A binder for the DUF3617 domain-containing protein of Caulobacter mirabilis faces a mixed surface. Strands and loops present aliphatic and aromatic side chains among arginines, a lysine and glutamates, and the problem is to cover the nonpolar groups without leaving charged ones cut off from both water and a partner.

Target sequence: MTRFPTSVLNPTLIVHSCTDVHRTTMTNLTFQSLRALAPLIAAGLLAAPAVAQTPTATIEPGWWESTNTASMVISKTERERRCITPEDVDKILNGRINRHYTCTYPEKRVADGKMYFKGTCVDKRGRQVNVTATGAYSPTAFNLDAKLSGRYGGIPISATASTSAKRLGDSCPAKVQKLK

Starting minibinder, 94 residues: EGYDVTATSKQISDDEVELDLTSGDDAMRAVITRVSDDELRATLVALKSGEEATLPLTHPNVTLDAGVKAITEMAEDFGPNKLPGDFPYVNPFD

Here is the predicted structure of the unmutated complex.
Amino acid sequence: MTRFPTSVLNPTLIVHSCTDVHRTTMTNLTFQSLRALAPLIAAGLLAAPAVAQTPTATIEPGWWESTNTASMVISKTERERRCITPEDVDKILNGRINRHYTCTYPEKRVADGKMYFKGTCVDKRGRQVNVTATGAYSPTAFNLDAKLSGRYGGIPISATASTSAKRLGDSCPAKVQKLK
Amino acid sequence: EGYDVTATSKQISDDEVELDLTSGDDAMRAVITRVSDDELRATLVALKSGEEATLPLTHPNVTLDAGVKAITEMAEDFGPNKLPGDFPYVNPFD
């Protein structure tokens, strides 16, 4: 591998101080796996700046506004602003529905500004929902449209959900702010 | 989330069941009626808000008991003070 002190300088500048105390937290976000697309070489400084294909940061953390709609029997739309962390970005890119469901997606593609998820989510009570979701992302905007199907009392029931979100800036004035 | 829901049903006729659902201070009343061999209609009222909605339940040879179970299971997910569609909220941030 590289034994160059210069490569050590790069990693120690940023990751060293924080991740060592709580390494699992950083690895949990898997944000660095998205970064694995661009290995760096100490063959001069240029390897870093010109490799723009590594700035395929999918969704930039920060202060975001979203419009979320869910529809089953009735349709409800909710608008909010939220501080999006790197952990939250990871949840989006893995097709998370919400904190109550654990999802497995045998069909999953997240690349080239597009998202696709097809699989099954299960809550802690064992309720299963089939999910098909599609969307697009960039550093400053994303959308996701989902079709959900499951059963209540053995009766098939379906729902749709959508999220449309846009980044407002770097600074978060609050953790969450509900809008009208 | 998940709610611990107490469900009490009363069969009004061969084609109609009344269902009361409670969880703490939250309560919903549902009237489930048979429309055909394959369809029920559930009228749901969230008692705190007075909001009302009608939900078709369609399945080959659906039974009133299946309808009662369906509404009860929905209330366990949404809470008996919310209409279906109020939740589950798909929010990838949450």
């Amino acid at each position: 591998m590289t034994r160059f002190p210069t490569s050590v300088l790069n990693p120690t500048l940023i990751v060293h101080s924080c991740t060592d105390v709580h390494r699992t937290t950083m690895t949990n976000l898997t944000f660095q796996s998205l970064r694995a697309l661009a290995p760096l070489i100490a063959a001069g400084l240029l390897a870093a700046p010109a490799v723009a294909q590594t700035p395929t940061a999918t969704i930039e953390p920060g202060w975001w506004e979203s419009t979320n709609t869910a529809s089953m029997v009735i349709s409800k739309t909710e608008r909010e602003r939220r501080c999006i962390t790197p952990e939250d970005v990871d949840k989006i890119l893995n097709g998370r529905i919400n904190r109550h469901y654990t999802c497995t997606y045998p069909e999953k593609r997240v690349a080239d500004g597009k998202m696709y998820f097809k699989g099954t989510c299960v809550d802690k009570r064992g309720r299963q929902v089939n999910v098909t979701a599609t969307g697009a992302y960039s550093p400053t905007a994303f959308n996701l449209d989902a079709k959900l199907s499951g059963r209540y009392g053995g009766i098939p029931i379906s729902a749709t959900a959508s999220t449309s979100a846009k980044r407002l800036g770097d600074s978060c004035p609050a953790k969450v702010q509900k809008l009208k | 989330e998940g709610y611990d829901v107490t469900a009490t049903s009363k069969q009004i006729s061969d084609d109609e069941v009344e269902l009361d659902l409670t969880s703490g201070d939250d309560a919903m009343r549902a009237v489930i009626t048979r429309v055909s061999d394959d369809e029920l209609r559930a009228t749901l009222v969230a008692l705190k808000s007075g909001e009302e909605a009608t939900l078709p339940l369609t399945h080959p040879n659906v039974t009133l008991d299946a309808g009662v179970k369906a509404i009860t299971e929905m209330a366990e997910d949404f809470g008996p003070n919310k209409l279906p569609g109020d939740f589950p909220y798909v929010n990838p941030f949450d």

All structures and outcomes here are computed predictions, untested by experiment.

In the starting design, the binder's first helix and nearby residues lie against target Tyr152, Ile155 and Ile157. Its C-terminal loop runs from target Met72 to the nonpolar patch around target Ile92 and Phe142. Each mutant is made from and compared with the template, the best design so far, which at first is the starting design.

## Mutant 1: position 57

Glutamate in place of Leu57, on the binder's fifth strand, is predicted to impair binding. Both side chains rest against target Ile155, but with glutamate the binder shifts and its Asn91 loses a hydrogen bond to target Glu80. A carboxylate is probably a poor neighbour for the nonpolar isoleucine.

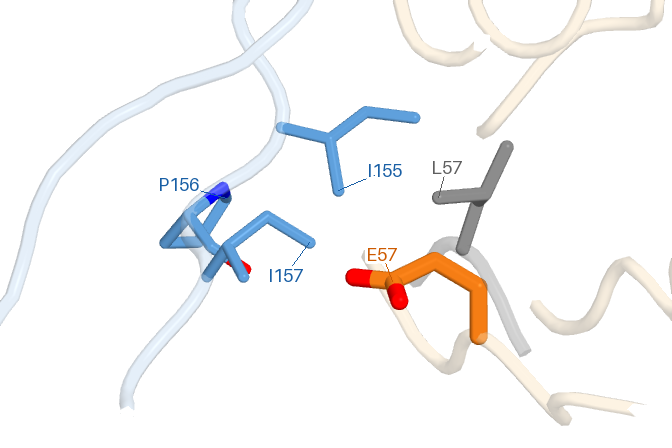
Glutamate (orange) in place of binder Leu57 (gray), with target Ile155, Pro156 and Ile157 in blue. These views use one predicted model apiece and draw its polar contacts as dashes; the description keeps to bonds found in a majority of the models.

## Mutant 2: position 92

Isoleucine in place of Pro92, in the binder's C-terminal loop, leaves the prediction about level, and the template is kept. Proline touches target Ile92, Phe142 and Thr163, whereas isoleucine keeps the first and trades the others for target Ile97. One set of largely nonpolar contacts appears to stand in for another.

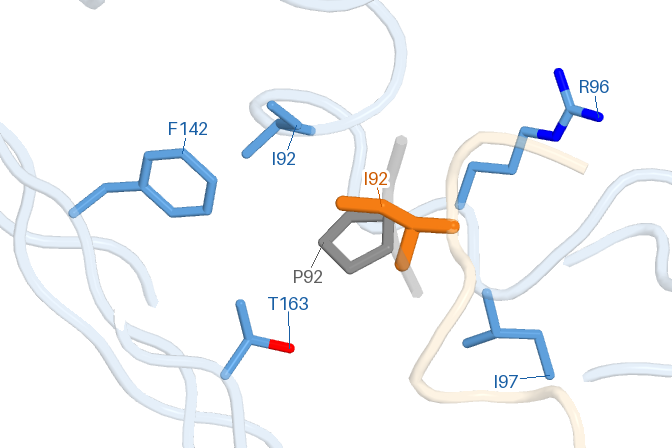
Isoleucine in place of binder Pro92, with target Ile92, Ile97, Phe142 and Thr163.

## Mutant 3: position 91

Aspartate in place of Asn91 makes no appreciable predicted difference and is not adopted. This loop residue loses its hydrogen bond to target Glu80 but still pairs, backbone to backbone, with target Ile97. The side-chain bond therefore seems dispensable in this setting.

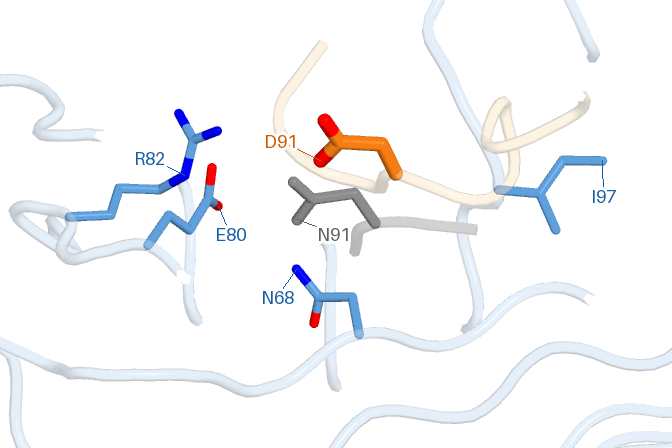
Aspartate in place of binder Asn91, with target Asn68, Glu80, Arg82 and Ile97.

## Mutant 4: position 3

With glutamate in place of Tyr3, in the binder's N-terminal loop, the mutant comes out ahead in the prediction and becomes the template. Either residue makes a backbone hydrogen bond to target Arg125. At the other end of the binder, Asp94 gains a salt bridge with target Arg82, and Phe93 exchanges that arginine for target Thr163. A negative charge near Arg125 may help, but the unchanged local contact does not explain the gain.

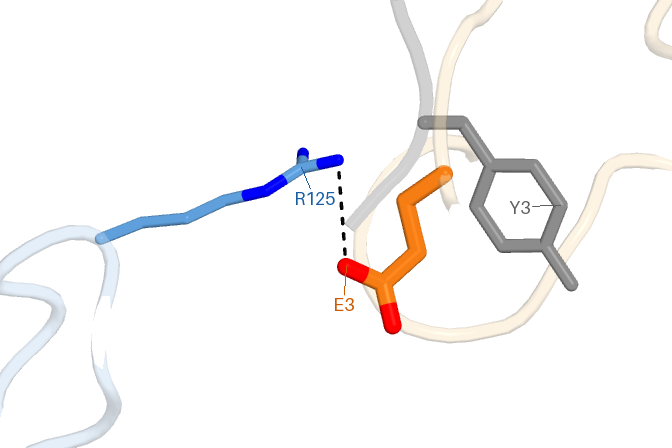
Glutamate in place of binder Tyr3, with target Arg125.

## Mutant 5: positions 3, 70, 78 and 88

This mutant carries aspartate in place of Glu3, methionine in place of both Ala70 and Phe78, and tyrosine in place of Pro88. The predicted effect is strongly negative. On the helix, Met70 adds target Ile155 and Ile157 to alanine's contact with target Tyr152, while position 78 loses its faint touch on that tyrosine. In the loops, residue 88 leaves target Leu148 for His100, and Asp3 only grazes target Arg125. The binder moves, breaking the salt bridge from its Glu51 to target Lys76. Added bulk may displace it, though no single substitution can be blamed.

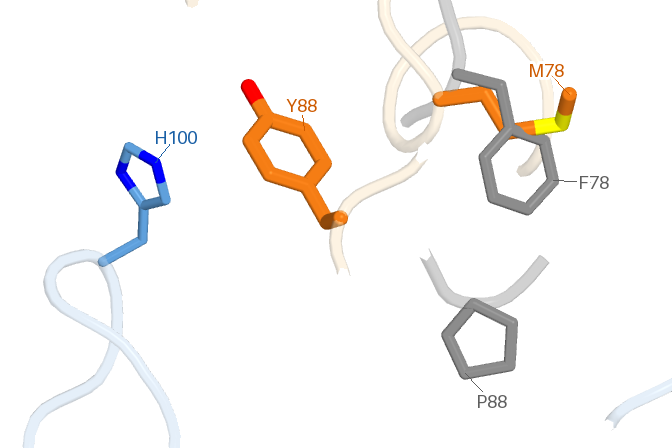
Tyrosine in place of binder Pro88 and methionine in place of Phe78, with target His100 and the old binder laid onto the new pose.

## Mutant 6: positions 84, 86, 89 and 92

Arginine in place of Pro84, leucine in place of Asp86, phenylalanine in place of Tyr89 and tyrosine in place of Pro92 together come out far behind in the prediction. The C-terminal loop changes partners as the binder shifts. Residue 84 leaves target Met72 for Asn98, residue 86 leaves target Lys76, and Phe89 takes over target Phe142 from residue 92. Removing two prolines may loosen the loop's shape, but their share of the loss is not isolated.

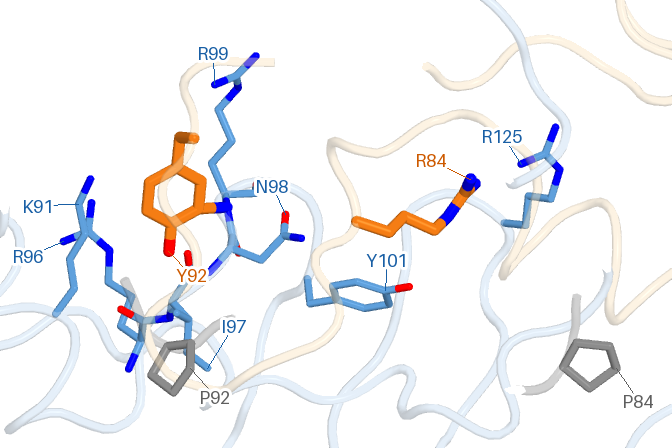
Tyrosine in place of binder Pro92 and arginine in place of Pro84, with target Lys91, Arg96 and Asn98 and the old binder laid onto the new pose.

## Mutant 7: positions 3, 84, 88 and 91

Combining aspartate in place of Glu3, phenylalanine in place of Pro84, tryptophan in place of Pro88 and leucine in place of Asn91 is predicted to impair binding severely. Binder Asp3 lacks the hydrogen bond to target Arg125, and Phe84 loses target Met72, which binder Trp88 now reaches. Residue 91 gives up hydrogen bonds to target Glu80 and Ile97 to lie against target Ile92, Phe142 and Thr163. The new nonpolar contacts apparently fail to repay the loss of the loop's earlier arrangement.

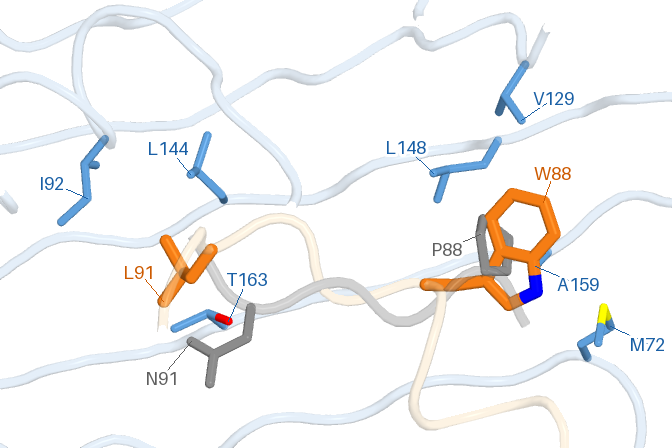
Leucine in place of binder Asn91 and tryptophan in place of Pro88, with target Met72, Ile92, Leu148 and Thr163.

## Mutant 8: position 3

Aspartate in place of Glu3, now on its own, has a negative predicted effect. The backbone hydrogen bond to target Arg125 survives, but the binder shifts and its Phe93 loses target Thr163. Since both acids carry the same charge, charge alone cannot account for glutamate's advantage, and side-chain length may matter. This substitution could also contribute to the losses in mutants 5 and 7.

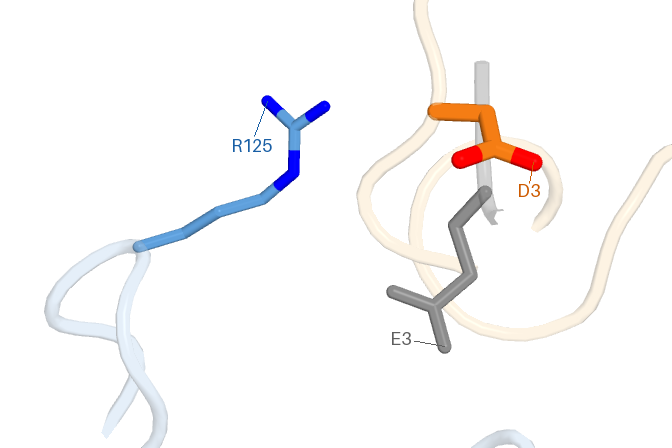
Aspartate in place of binder Glu3, with target Arg125.

## Mutant 9: position 67

Tyrosine in place of Gly67, on the binder's helix, comes out far behind in the prediction. Glycine scarcely reaches target Ile155, whereas tyrosine sits against it, and no contact is lost. The contacts do not explain the result, although a large ring might strain a site that previously held no side chain.

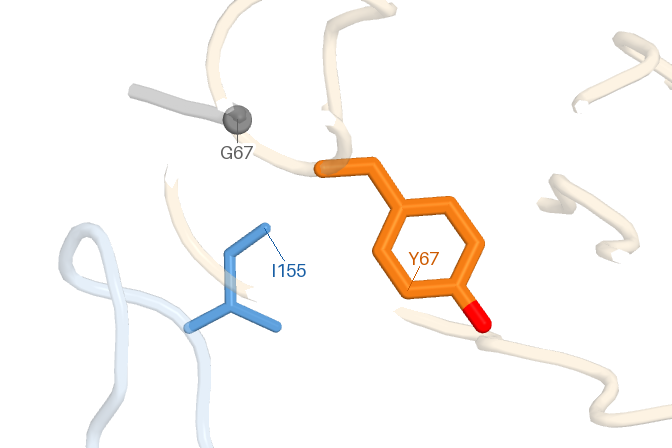
Tyrosine in place of binder Gly67, with target Ile155.

## Mutant 10: position 87

The predicted effect of tyrosine in place of Phe87 is strongly negative. Phenylalanine in this loop nestles among target Met72, Tyr152 and Ile157. Tyrosine instead meets target Ala70 and Leu148, and its backbone bonds to target Asn98. The binder shifts, its Tyr89 losing the bond to Asn98 and its Val90 losing Leu148. In this template, the added hydroxyl may fit poorly where the plain ring sits.

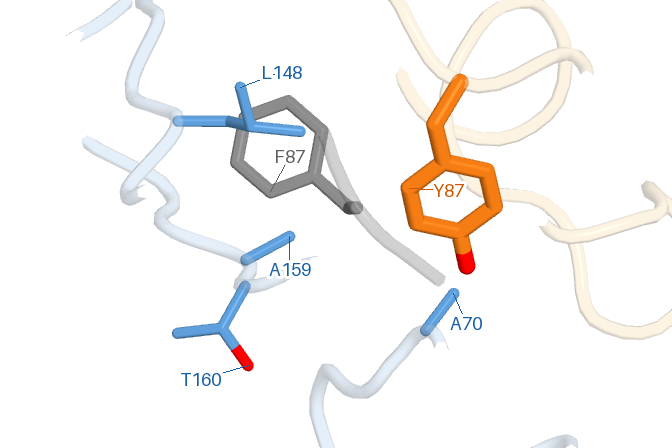
Tyrosine in place of binder Phe87, with target Ala70, Leu148 and Ala159 and the old binder laid onto the new pose.

## Mutant 11: position 94

Asparagine in place of Asp94, the binder's last residue, is predicted to impair binding. The backbone pairing with target Arg99 remains, but the salt bridges with target Arg82 and Arg99 disappear. Because the two side chains are nearly the same size, the missing charge is the likely cause.

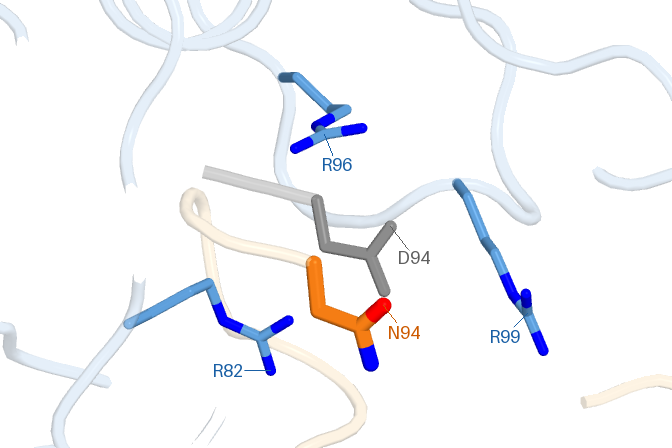
Asparagine in place of binder Asp94, with target Arg82, Arg96 and Arg99 and the old binder laid onto the new pose.

## Mutant 12: position 73

With aspartate in place of Glu73, the mutant comes out behind in the prediction. From the helix, glutamate forms a salt bridge with target Arg127 and a hydrogen bond to the backbone of target Gly153. Aspartate keeps only the contact with target Tyr152, probably because it is too short to reach the polar partners.

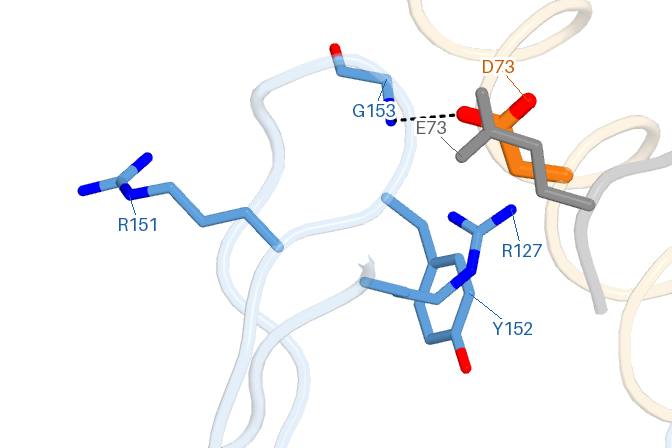
Aspartate in place of binder Glu73, with target Arg127, Tyr152 and Gly153.

## Mutant 13: positions 3, 10, 77 and 87

This mutant carries tyrosine in place of Glu3, glutamate in place of both Lys10 and Asp77, and tyrosine in place of Phe87. It is predicted to improve binding, and all four substitutions pass into the new template.

On the helix, Glu77 keeps the hydrogen bond to target Tyr152 and loses the salt bridge with target Arg127, but it also escapes the like charge of target Asp123, which may relieve repulsion. Binder Tyr3 has no lasting target contact, nor does either residue at position 10 on the first strand. Binder Tyr87 gives up phenylalanine's contacts and only brushes target Ala70.

These contacts do not readily explain the gain, and no one substitution earns the credit. Tyr87 alone is strongly unfavorable in mutant 10, and Tyr3 reverses mutant 4, so their effects may depend on the surrounding sequence.

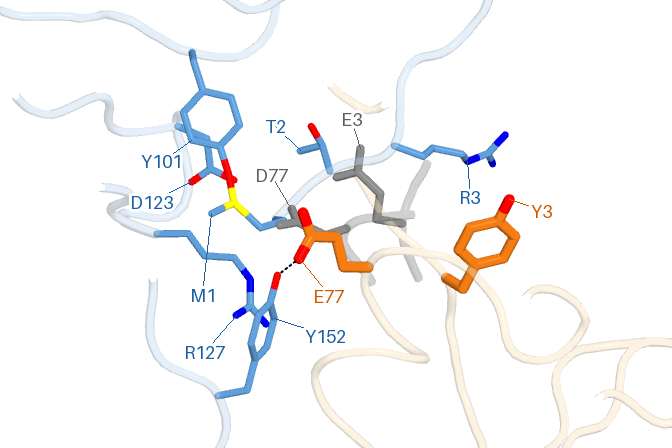
Glutamate in place of binder Asp77 and tyrosine in place of Glu3, with target Tyr101, Asp123, Arg127 and Tyr152.

## Mutant 14: positions 59, 66, 90 and 91

Aspartate in place of His59, tyrosine in place of Ala66, methionine in place of Val90 and threonine in place of Asn91 have a large negative predicted effect. In the template, loop residue His59 and helix residue Ala66 both touch target Ile155, binder Val90 fits among target Ile97, Leu148 and Ala161, and binder Asn91 bonds to target Glu80 and Ile97. The mutant cannot be placed reliably on the target, so its contacts are unknown. Altering both regions at once may leave too little to anchor it.

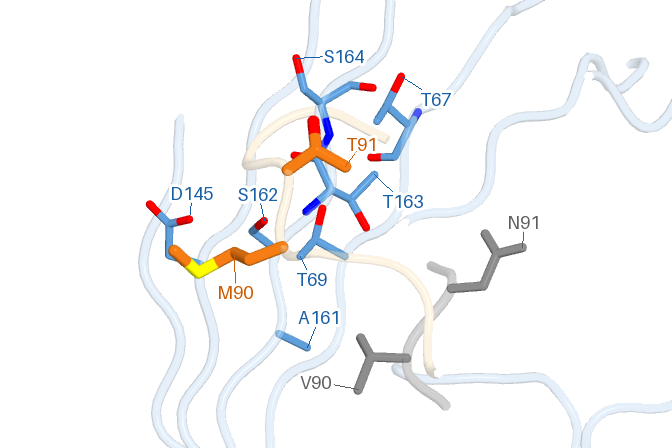
Methionine in place of binder Val90 and threonine in place of Asn91, with target Ala161, Ser162 and Thr163 and the mutant laid onto the template's pose.

## Mutant 15: positions 73, 76, 78 and 89

With arginine in place of Glu73, aspartate in place of Glu76, alanine in place of Phe78 and phenylalanine in place of Tyr89, the design comes out far behind in the prediction. Its position on the target is too uncertain to give new contacts. In the template, Glu73 bonds to target Gly153 and Tyr89 engages target Asn98 and Leu148, while helix residues 76 and 78 make only glancing contact. Reversing the charge at position 73 could repel target Arg127, but that effect is not isolated.

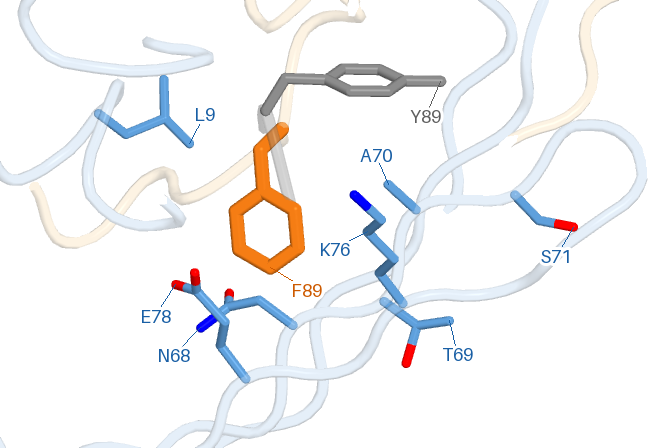
Phenylalanine in place of binder Tyr89, with target Asn68, Ala70, Lys76 and Glu78.

## Mutant 16: position 83

Tyrosine in place of Leu83 is predicted to impair binding. Leucine in this loop leans on target Ile74, whereas tyrosine finds no stable partner, and binder Pro84 loses its packing against target Val73. A branched aliphatic side chain seems to match this nonpolar target loop better than a longer, rigid ring.

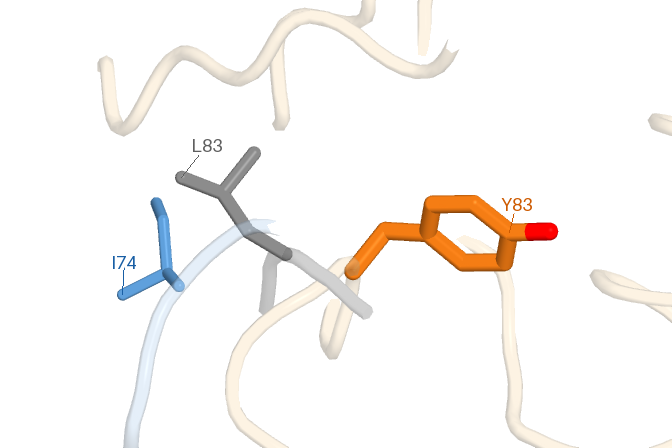
Tyrosine in place of binder Leu83, with target Ile74.

## Mutant 17: positions 3, 83, 90 and 93

For tryptophan in place of Tyr3, glutamine in place of Leu83, threonine in place of Val90 and isoleucine in place of Phe93, the predicted effect is strongly negative. The binder shifts, and its Trp3 makes a backbone hydrogen bond to target Arg125. However, binder Gln83 leaves target Ile74, and binder Thr90 loses all of valine's contacts. Of phenylalanine's partners, including target Trp64, Ile92 and Phe142, binder Ile93 retains only Ile84, and it now meets the charged target Arg82 and Asp88. Lost nonpolar burial plausibly explains the combined result.

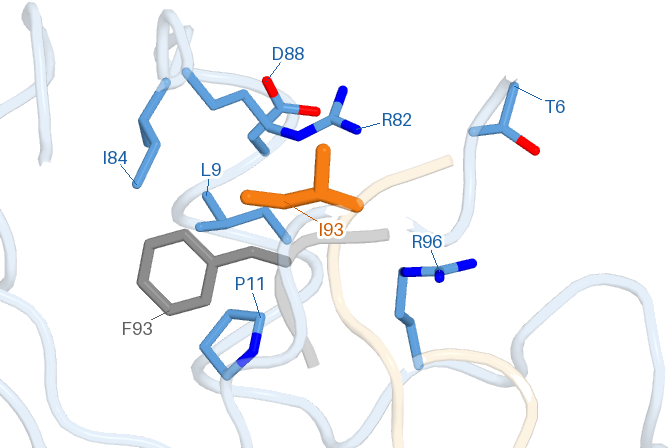
Isoleucine in place of binder Phe93, with target Arg82, Ile84, Asp88 and Arg96.

## Mutant 18: position 57

Arginine in place of Leu57 comes out far behind in the prediction. The side chain leaves target Ile155 for Ile157, and binder Asn91 loses touch with target Asn68. Together with mutant 1, this suggests that these isoleucines disfavor a charge of either sign at this strand position.

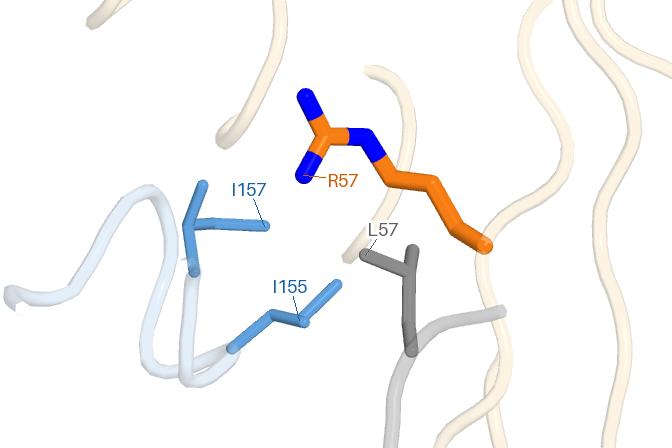
Arginine in place of binder Leu57, with target Ile155 and Ile157.

## The best design and the target's preferences

Mutant 13 is the best design overall and comes out far ahead of the start in the prediction, with a confidently modelled interface. Position 3 has returned to tyrosine, so the net substitutions are glutamate in place of Lys10, glutamate in place of Asp77 and tyrosine in place of Phe87.

Final sequence: EGYDVTATSEQISDDEVELDLTSGDDAMRAVITRVSDDELRATLVALKSGEEATLPLTHPNVTLDAGVKAITEMAEEFGPNKLPGDYPYVNPFD

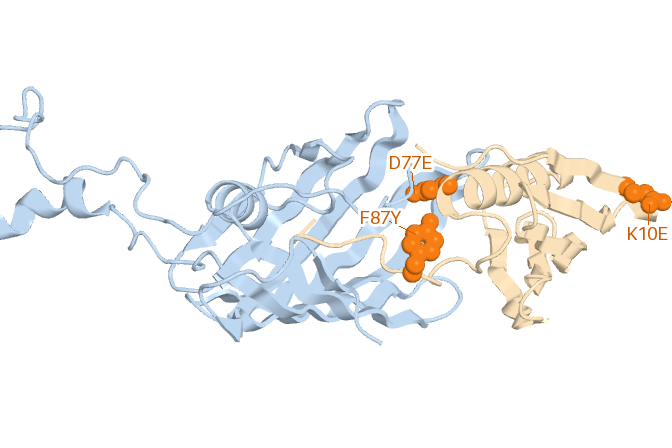
The whole final complex, with the target in pale blue, the binder in pale orange and the side chains that differ from the start as orange spheres.

The predictions favor nonpolar side chains over the target's nonpolar patches: leucine at binder position 57 against target Ile155, and leucine at 83 against target Ile74. Binder Pro84, Val90 and Phe93 extend this cover along the C-terminal loop, although the case for them rests on contacts and combined substitutions. Position 92 accepts proline or isoleucine.

Among polar positions, the predictions favor an acid at 94 for target Arg82 and Arg99, and the reach of glutamate at 73 for the backbone of target Gly153. Position 91 accepts asparagine or aspartate, both of which keep the backbone pairing with target Ile97. Binder Glu10, Glu77 and Tyr87 are supported only as a group, alongside Tyr3.

The predictions disfavor a charge at binder position 57, tyrosine at 67 or 83, a shorter acid at 73, a neutral amide at 94, tyrosine at 87 introduced alone, and simultaneous substitutions that pull the C-terminal loop away from its partners.